The target was a TIGR01244 family phosphatase from Erythrobacteraceae, and the sequence used may represent a single domain of the protein. The binding site combined helical surface and a short stretch of strand with the proline-rich loop at the C-terminus.

Target sequence: MELNQICDEFSATGQISPADLQQIAAAGFKTIVDNRPDGEAPDQPSSADMEAAAHKLGLGFAYIPIIPGQLSEHEAQELRQVMATMQAPVLGYCRSGARTAALWQLYSNLPADPPKLGS

Starting design, a 63-residue minibinder: SDQRQLGDYIYIVEPDGPLSRFFLYDKNGKYLVSKLLPASYKEYLKHRKRYQAIIRREIRRLQ

Computed backbone of the complex, before any changes:
């Protein structure tokens, strides 16, 4: 399994299976993000099956489907919520990991309220 | 938070969940932009110079 580690808290990868989740948990990941819409390929595990398998191993799970070419701030705000409320490190996946990496970039640029400057 | 001057700019880094975010201001204190750093606040503080490179890249984009 080849991972694109973006930072200590987040990595992206291509399609994984329920069988991969034990190795993923043993590697120290705490939360899985499924970015691949159900039904994209006939041999793709469903998000429901992935979630059930993740929970059996004590992993958190979130389904944030990204249709190719339709990534928006909506998905980035969902990832922000995951990063704020669920345990890191997080592993996101889609078919190749490219959509997950693009999602991270969009999340990293979301606006935030600026603090006041000190003297 | 961590406030630093970088040339004609000022930045602040704060925690943002398990990561951190920098906020950039001009020399007059006008807020310009913010962006997530790929590091926890603790990691940022430990290796500031490494993550300042990202902040300098954003400054170059403003010029």
């Amino acid at each position: 399994m080849e991972l694109n580690q973006i930072c200590d808290e987040f990595s992206a990868t291509g399609q994984i299976s329920p069988a991969d989740l034990q190795q993923i948990a043993a590697a120290g990941f705490k939360t899985i993000v499924d970015n691949r819409p159900d039904g994209e390929a006939p041999d793709q595990p469903s998000s429901a099956d992935m979630e059930a398998a993740a929970h059996k191993l004590g992993l958190g799970f979130a389904y944030i489907p990204i249709i190719p070419g339709q990534l928006s701030e909506h998905e980035a705000q969902e990832l922000r919520q995951v990063m704020a409320t669920m345990q890191a490190p997080v592993l996101g996946y889609c078919r190749s990991g490219a959509r997950t990496a693009a999602l991270w970039q969009l999340y990293s640029n979301l606006p935030a309220d600026p603090p006041k400057l000190g003297s | 938070s961590d406030q630093r001057q970088l040339g004609d700019y000022i930045y602040i880094v704060e925690p943002d969940g398990p990561l951190s975010r920098f906020f950039l201001y001009d020399k007059n204190g006008k807020y310009l932009v913010s962006k997530l750093l790929p590091a926890s606040y603790k990691e940022y503080l430990k290796h500031r110079k490494r993550y300042q490179a990202i902040i300098r890249r954003e400054i170059r984009r403003l010029q």

All structures and binding outcomes described here came from computation, and none was measured experimentally. Each variant was made from, and compared with, the best design up to that point, termed the parent sequence. Edits always refer to binder positions.

## Variant 1: F23A

In the F23A variant, the predicted interaction with the target was weakened. Binder F23, on the third strand, had rested against A112, P114 and P115 in the target's C-terminal loop. With alanine, no reliable binding pose was obtained. Proline rings pair well with aromatic faces, and a methyl group probably offered them too little surface. The edit was discarded.

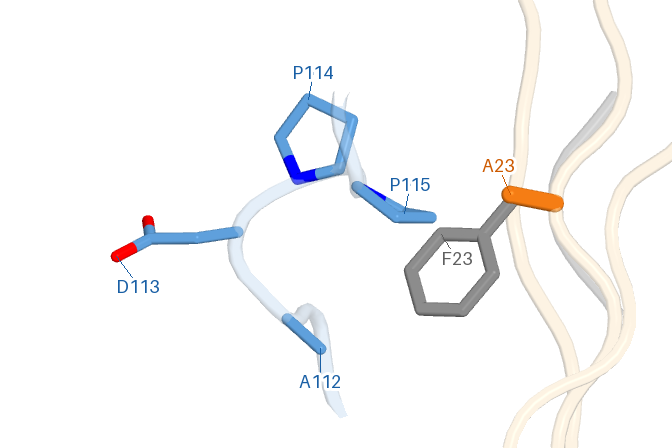
F23A beside target A112, D113, P114 and P115, with the old side chain in gray, the new one in orange and target residues in blue. Here and below, any dashes link polar atoms that lie close in one sampled model; the discussion ignores those that don't recur across predictions.

## Variant 2: P38W

Once P38W was introduced, the design became a tighter binder in the prediction. The loop proline had only grazed target I6 and C7. Tryptophan lay against target I6, W104, Q105 and S108, and formed a hydrogen bond with S108. Its broad indole ring apparently covered a partly hydrophobic patch beyond the reach of proline. This variant became the parent sequence.

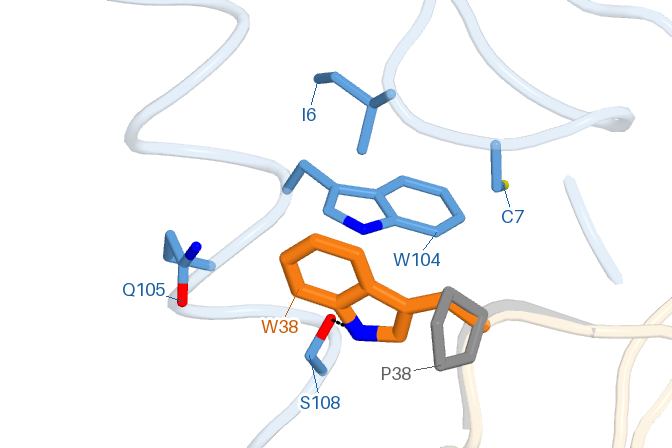
P38W with target I6, C7, W104, Q105 and S108.

## Variant 3: L19N

For L19N, the predicted outcome was a large loss of affinity. Binder L19, on the third strand, had contacted target E9 and W104, whereas the asparagine variant could not be placed on the target with confidence. In this background, giving up the nonpolar contact with W104 may have cost more than a polar amide could return. The parent sequence was retained.

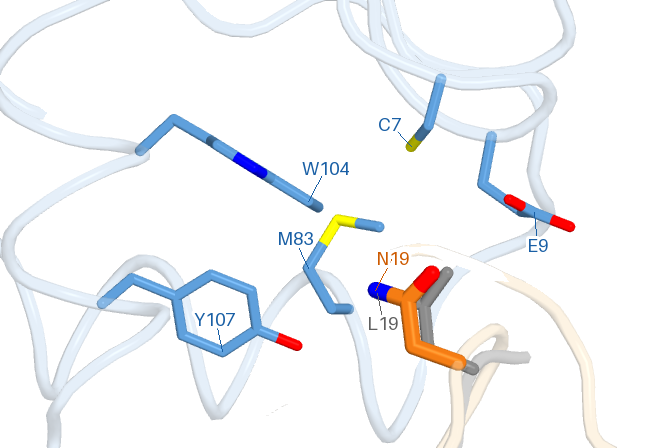
L19N overlaid on the earlier design's pose, near target E9, M83, W104 and Y107.

## Variant 4: Y31W

Introducing Y31W gave looser predicted binding. Both the old and the new ring at this loop position lay against target P114, so the larger side chain found no additional partner. Elsewhere, binder Q3 gained contact with target L117, while binder W38 lost its hydrogen bond to target S108. That loss may have contributed, although the local contacts did not explain the result. The edit was not kept.

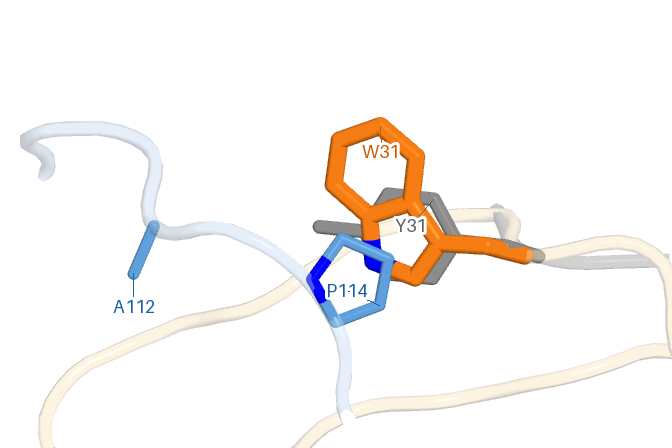
Y31W with target A112 and P114.

## Variant 5: F23I

F23I amounted to a major downgrade in predicted binding. The phenyl ring had covered target A112, P114 and P115, and its replacement left no dependable model of the complex. Isoleucine is hydrophobic, but it branches close to the backbone and has no flat face. Together with F23A, this suggested that the position needed the shape and reach of a ring as well as nonpolar character. F23 stayed in place.

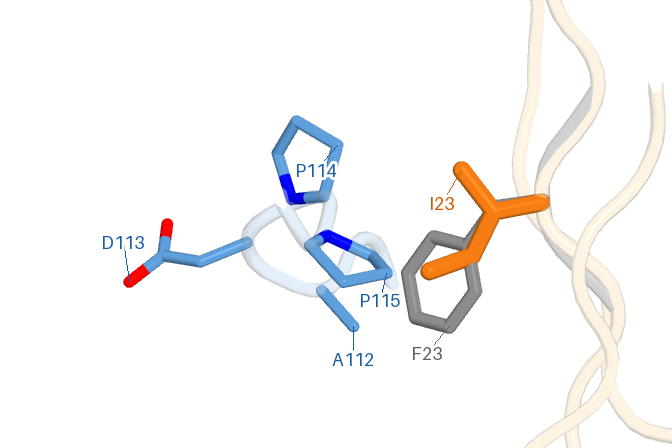
F23I overlaid on the earlier design's pose, beside target A112, D113, P114 and P115.

## Variant 6: L19N, Y31L and W38P

When L19N, Y31L and W38P were introduced together, the modelled complex was much weaker. In the parent sequence, L19 had met target E9 and W104, Y31 had met target P114, and W38 had covered target I6, W104, Q105 and S108. The variant had no convincing pose. It repeated one unfavorable edit, reversed a favorable one and removed an aromatic ring, so the loss could not be assigned to any one change. All three edits were dropped.

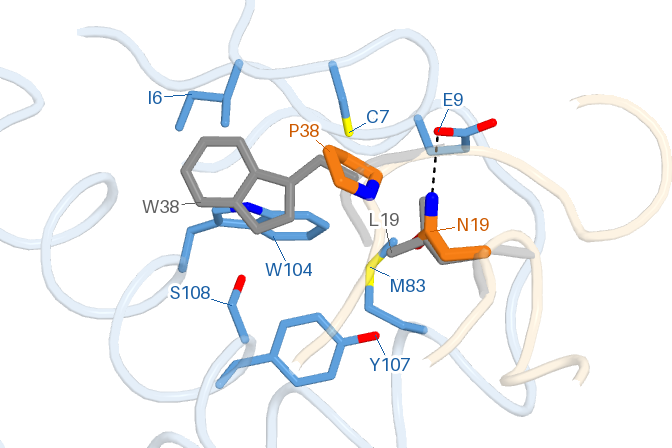
W38P and L19N with target I6, C7, E9, W104 and S108.

## Variant 7: E14M

In the E14M variant, the computed interaction with the target was strengthened. Glutamate on the binder's second strand had made only marginal contact with target P115, whereas methionine settled against it. A proline ring offers no partner for a charge, so a flexible, nonpolar side chain was plausibly the better match. E14M joined P38W in the parent sequence.

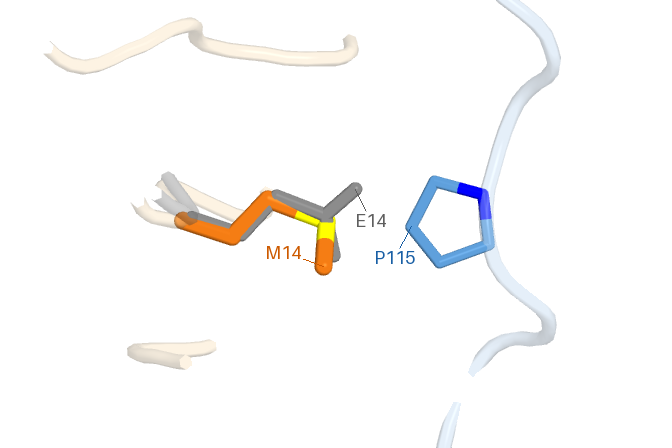
E14M with target P115.

## Variant 8: I12F

Once I12F was introduced, the design was predicted to be a far weaker binder. Binder I12, also on the second strand, had bridged target P115 and L117. Phenylalanine kept the contact with P115 but lost the one with L117. The rigid ring seemed less able than a compact aliphatic group to fit against both, so extra bulk did not mean extra coverage. The edit was rejected.

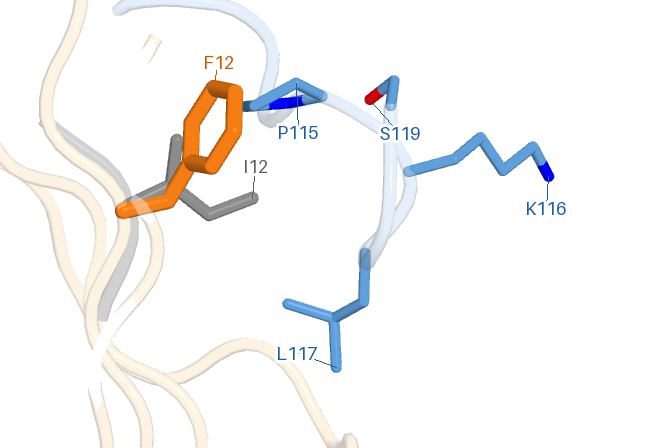
I12F with target P115, K116, L117 and S119.

## Variant 9: L19N

For L19N, now made in the parent sequence carrying M14, the predicted outcome was a steep loss of affinity. As before, leucine had contacted target E9 and W104, and asparagine yielded no trustworthy pose. The improved contact at target P115 was evidently not enough to make the exchange tolerable. The parent sequence was unchanged.

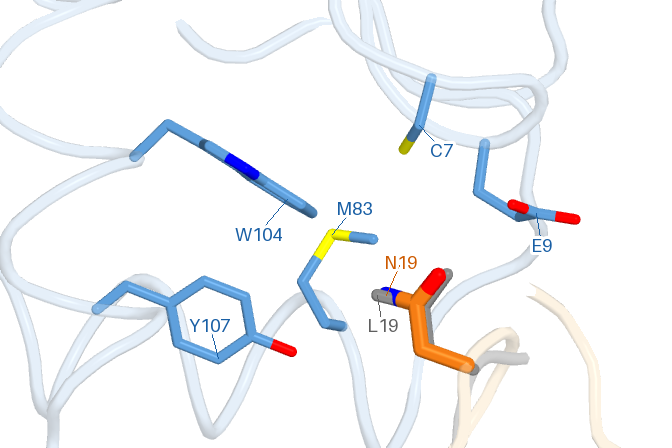
L19N superimposed on the earlier design's pose, with target C7, E9, M83, W104 and Y107.

## Variant 10: S34L

Introducing S34L led to much looser binding in the model. Serine on the binder's fourth strand had sat at the fringe of target P111 and A112. With leucine the binder shifted, and L34 contacted target E73 and L106, forming hydrogen bonds to E73 through its backbone. Binder Y31 also bonded to target E73, binder L36 paired with the backbone of target L71, and binder Q3 gained contact with target L117.

Meanwhile, binder P18 lost its contacts with target E9, M83 and A88. The larger side chain may have fitted poorly in the original arrangement, and the new bonds apparently did not compensate for the displacement. The edit was set aside.

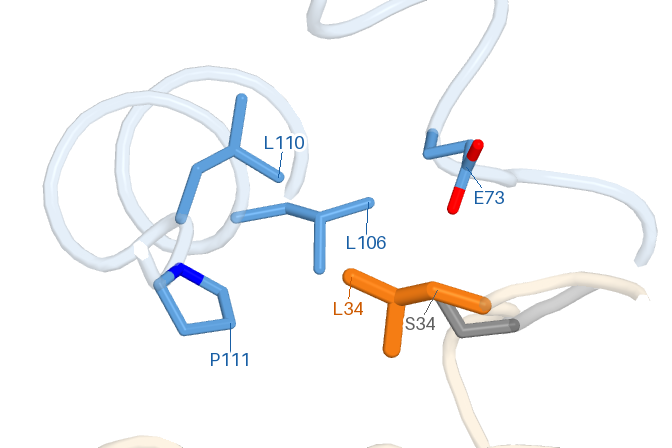
S34L with the old binder overlaid on the new pose, near target E73, L106, L110 and P111.

## Variant 11: F23Y, Y31L and W38P

The combination of F23Y, Y31L and W38P was a severe downgrade to expected binding. In the parent sequence, F23 had spanned target A112 through P115, Y31 had touched target P114, and W38 had covered the patch around target W104. No credible pose remained. Losing the rings at positions 31 and 38 could have accounted for this, so the variant said little about tyrosine at position 23. None of the edits was carried forward.

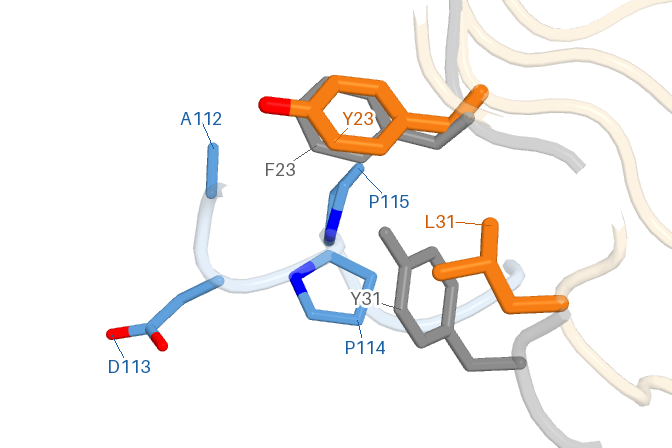
F23Y and Y31L with target A112, D113, P114 and P115.

## Variant 12: P18L, K35D and L36I

When P18L, K35D and L36I were introduced, the predicted complex was far weaker. Binder P18, in a loop, had rested on target E9, M83 and A88, while K35 had only skirted target S108 and N109. Its fourth-strand neighbor L36 had lain against target W104, Y107 and S108, with a hydrogen bond between its backbone and that of S108.

The variant's placement was uncertain. A looser loop, a reversed charge or altered branching at position 36 could each have been responsible. The parent sequence was kept.

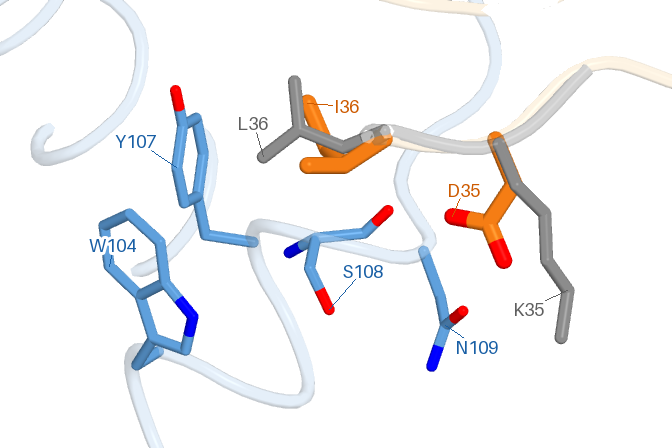
L36I and K35D overlaid on the earlier design's pose, with target W104, Y107, S108 and N109.

## Variant 13: G29Y

In the G29Y variant, the modelled interaction with the target was greatly weakened. This loop glycine had made only slight contact with target L117, and the tyrosine variant gave no reliable pose. So small a contact did not explain the loss. Glycine allows backbone angles that are unfavorable for other residues, and the edit may have strained the turn between the binder's third and fourth strands. It was discarded.

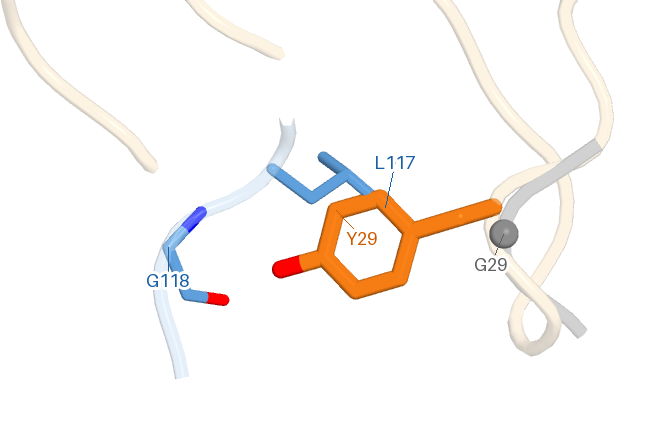
G29Y overlaid on the earlier design's pose, near target L117 and G118.

## Variant 14: L19N, S20A and F23W

Once L19N, S20A and F23W were introduced together, the design became a much tighter binder by prediction. Binder N19 gave up leucine's contact with target W104, but stayed against target E9 and hydrogen-bonded to it. Position 20 had no persistent target contact as either serine or alanine. Binder W23 preserved the contacts with target A112 through P115 and added hydrogen bonding to the backbone at A112 and D113. Elsewhere, binder R21 gained a hydrogen bond to the backbone of target S108, and binder Q3 gained contact with target L117.

Tryptophan offers both a broad face for prolines and an NH donor that phenylalanine lacks. Because L19N alone had twice been strongly unfavorable, its acceptance here evidently depended on one or both accompanying edits. W23 may have secured a pose in which N19 could reach E9, but no variant separated the contributions. All three edits entered the parent sequence.

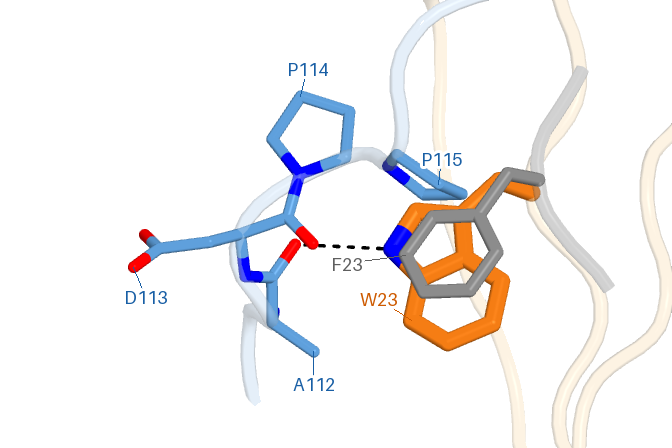
F23W with target A112, D113, P114 and P115.

## Variant 15: N19T

For N19T, the predicted outcome was a large drop in affinity. Threonine still touched target E9 but no longer hydrogen-bonded to it, and binder R21 lost its bond to the backbone of target S108. The shorter, branched side chain probably could not place a donor where the amide had. It also lacked leucine's earlier contact with target W104. N19 was retained.

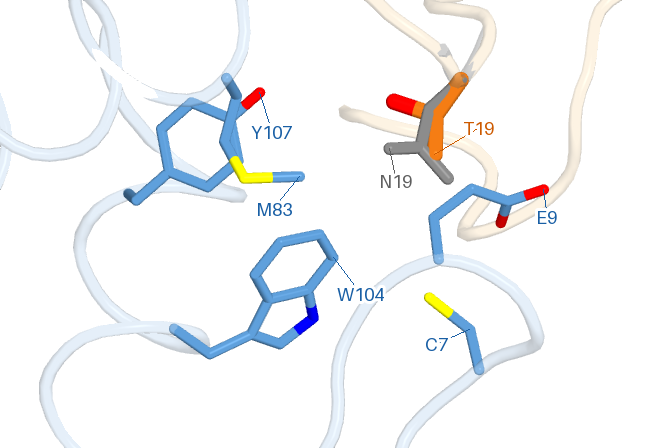
N19T with target C7, E9, M83, W104 and Y107.

## Variant 16: Q3N

Introducing Q3N loosened the predicted binding. Glutamine on the binder's first strand had lain along target L117 and hydrogen-bonded to the backbone of target G118. Asparagine merely brushed G118. The two residues carry the same amide group, so the loss most likely reflected the shorter reach of a side chain with one methylene fewer. The edit was not adopted.

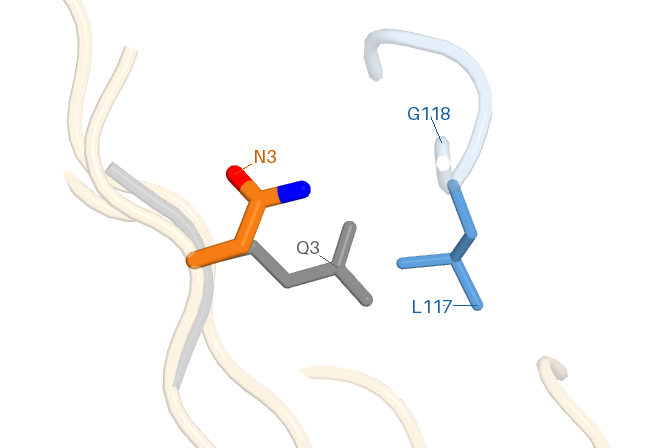
Q3N with target L117 and G118.

## Variant 17: K35Q, L36V and A39F

Together, K35Q, L36V and A39F represented a major downgrade in computed binding. Binder K35 had been peripheral to target S108 and N109, and the loop residue A39 to target E9, whereas L36 had engaged target W104, Y107 and S108. The complex could no longer be modelled with confidence. Valine may have been too short for that aromatic patch, or phenylalanine too bulky near E9, but the effects were not separable. The parent sequence stood.

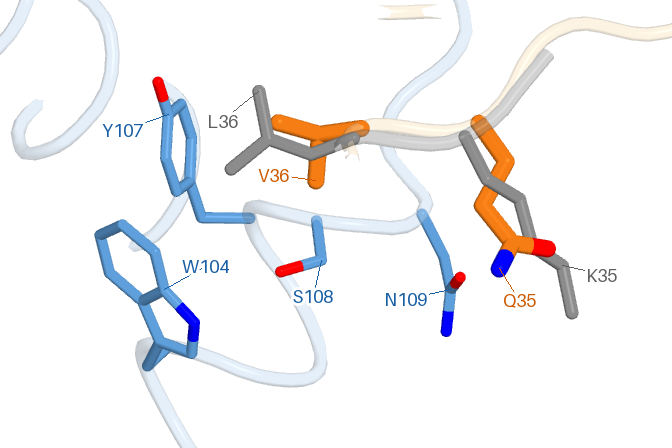
L36V and K35Q overlaid on the earlier design's pose, with target W104, Y107, S108 and N109.

## Variant 18: Y25H, Y31H and K35A

When Y25H, Y31H and K35A were introduced, the complex was predicted to be much weaker. Binder Y25, on the third strand, had contacted target P114 and L117 and hydrogen-bonded to the backbone of target P115. Binder Y31 had also met P114, while K35 had made little contact. No dependable pose was found. The smaller, more polar histidines may have covered the target's loop poorly, although a contribution from K35A could not be excluded. The edits were dropped.

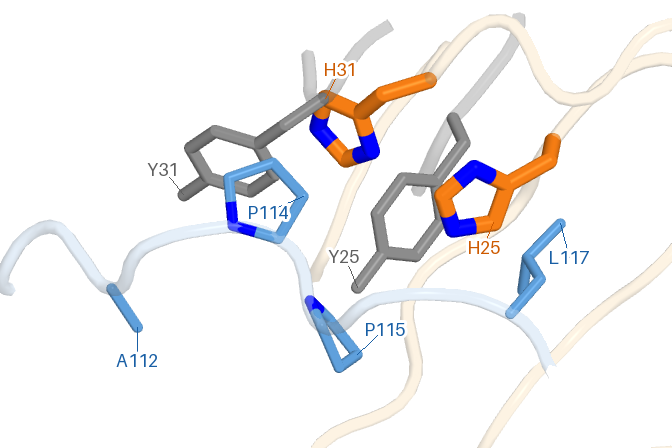
Y25H and Y31H with target A112, P114, P115 and L117.

## Variant 19: P18Q, L36P and S40V

In the variant combining P18Q, L36P and S40V, the predicted interaction with the target was severely weakened. Binder P18 had contacted target E9, M83 and A88, binder L36 had supplied both side-chain and backbone contacts around target S108, and the loop residue S40 had only grazed target E9. The variant lacked a reliable pose. Proline has no backbone NH and tends to disrupt strands, making L36P a plausible cause, though it was not tested alone. The parent sequence was retained.

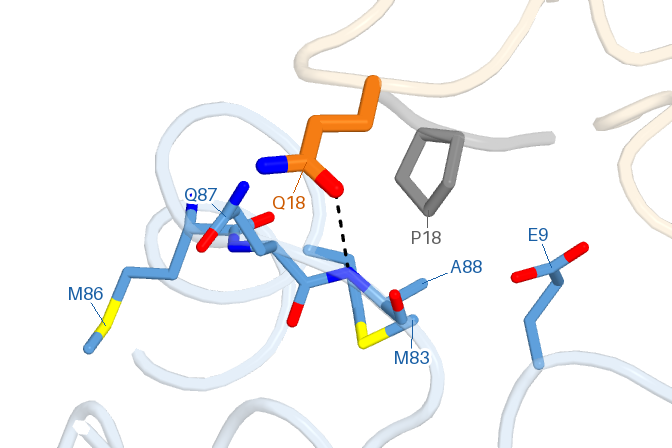
P18Q with target E9, M83, M86, Q87 and A88.

## Final design

The best design was variant 14, which differed from the start by E14M, L19N, S20A, F23W and P38W. Its predicted binding was far better than that of the starting design, and its interface was modelled with confidence.

Final sequence: SDQRQLGDYIYIVMPDGPNARFWLYDKNGKYLVSKLLWASYKEYLKHRKRYQAIIRREIRRLQ

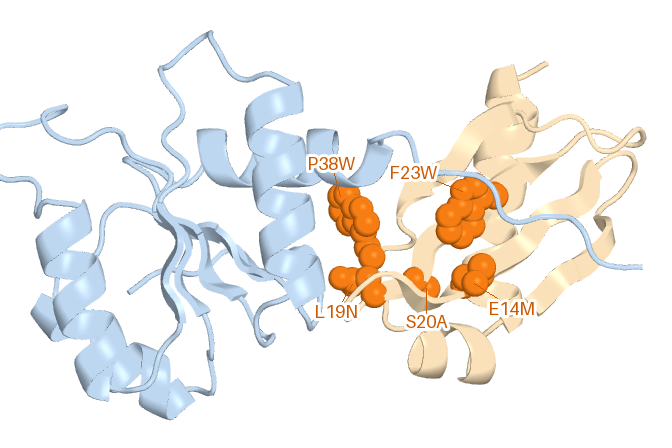
The final complex, with the target in pale blue, the binder in pale orange and the side chains that differ from the start as orange spheres.

## What the predictions favored

Along the target's C-terminal loop, the predictions favored a large aromatic residue at binder position 23, with tryptophan in the best design adding backbone hydrogen bonds. Binder Y25 and Y31 flanked target P114, and nonpolar I10, I12 and M14 covered target P115 and L117 between them. Position 3 favored the length of glutamine, which reached the backbone of target G118.

Around target W104 and S108, the predictions favored tryptophan at binder position 38. Binder L36 and P18 also carried this part of the interface, although both were changed only in combinations. Asparagine at position 19 suited target E9 only in the company of A20 and W23. Binder R21 bonded to the backbone of target S108 and L110 despite lying near the like-charged target R80, and it was never varied.

The predictions disfavored alanine or isoleucine at binder position 23, shorter side chains in place of Q3 or N19, and added bulk at positions 12, 29, 31 and 34. Overall, they favored nonpolar surfaces shaped to the target's prolines and aromatic patch, together with hydrogen-bond donors long enough to reach their partners without displacing the binder.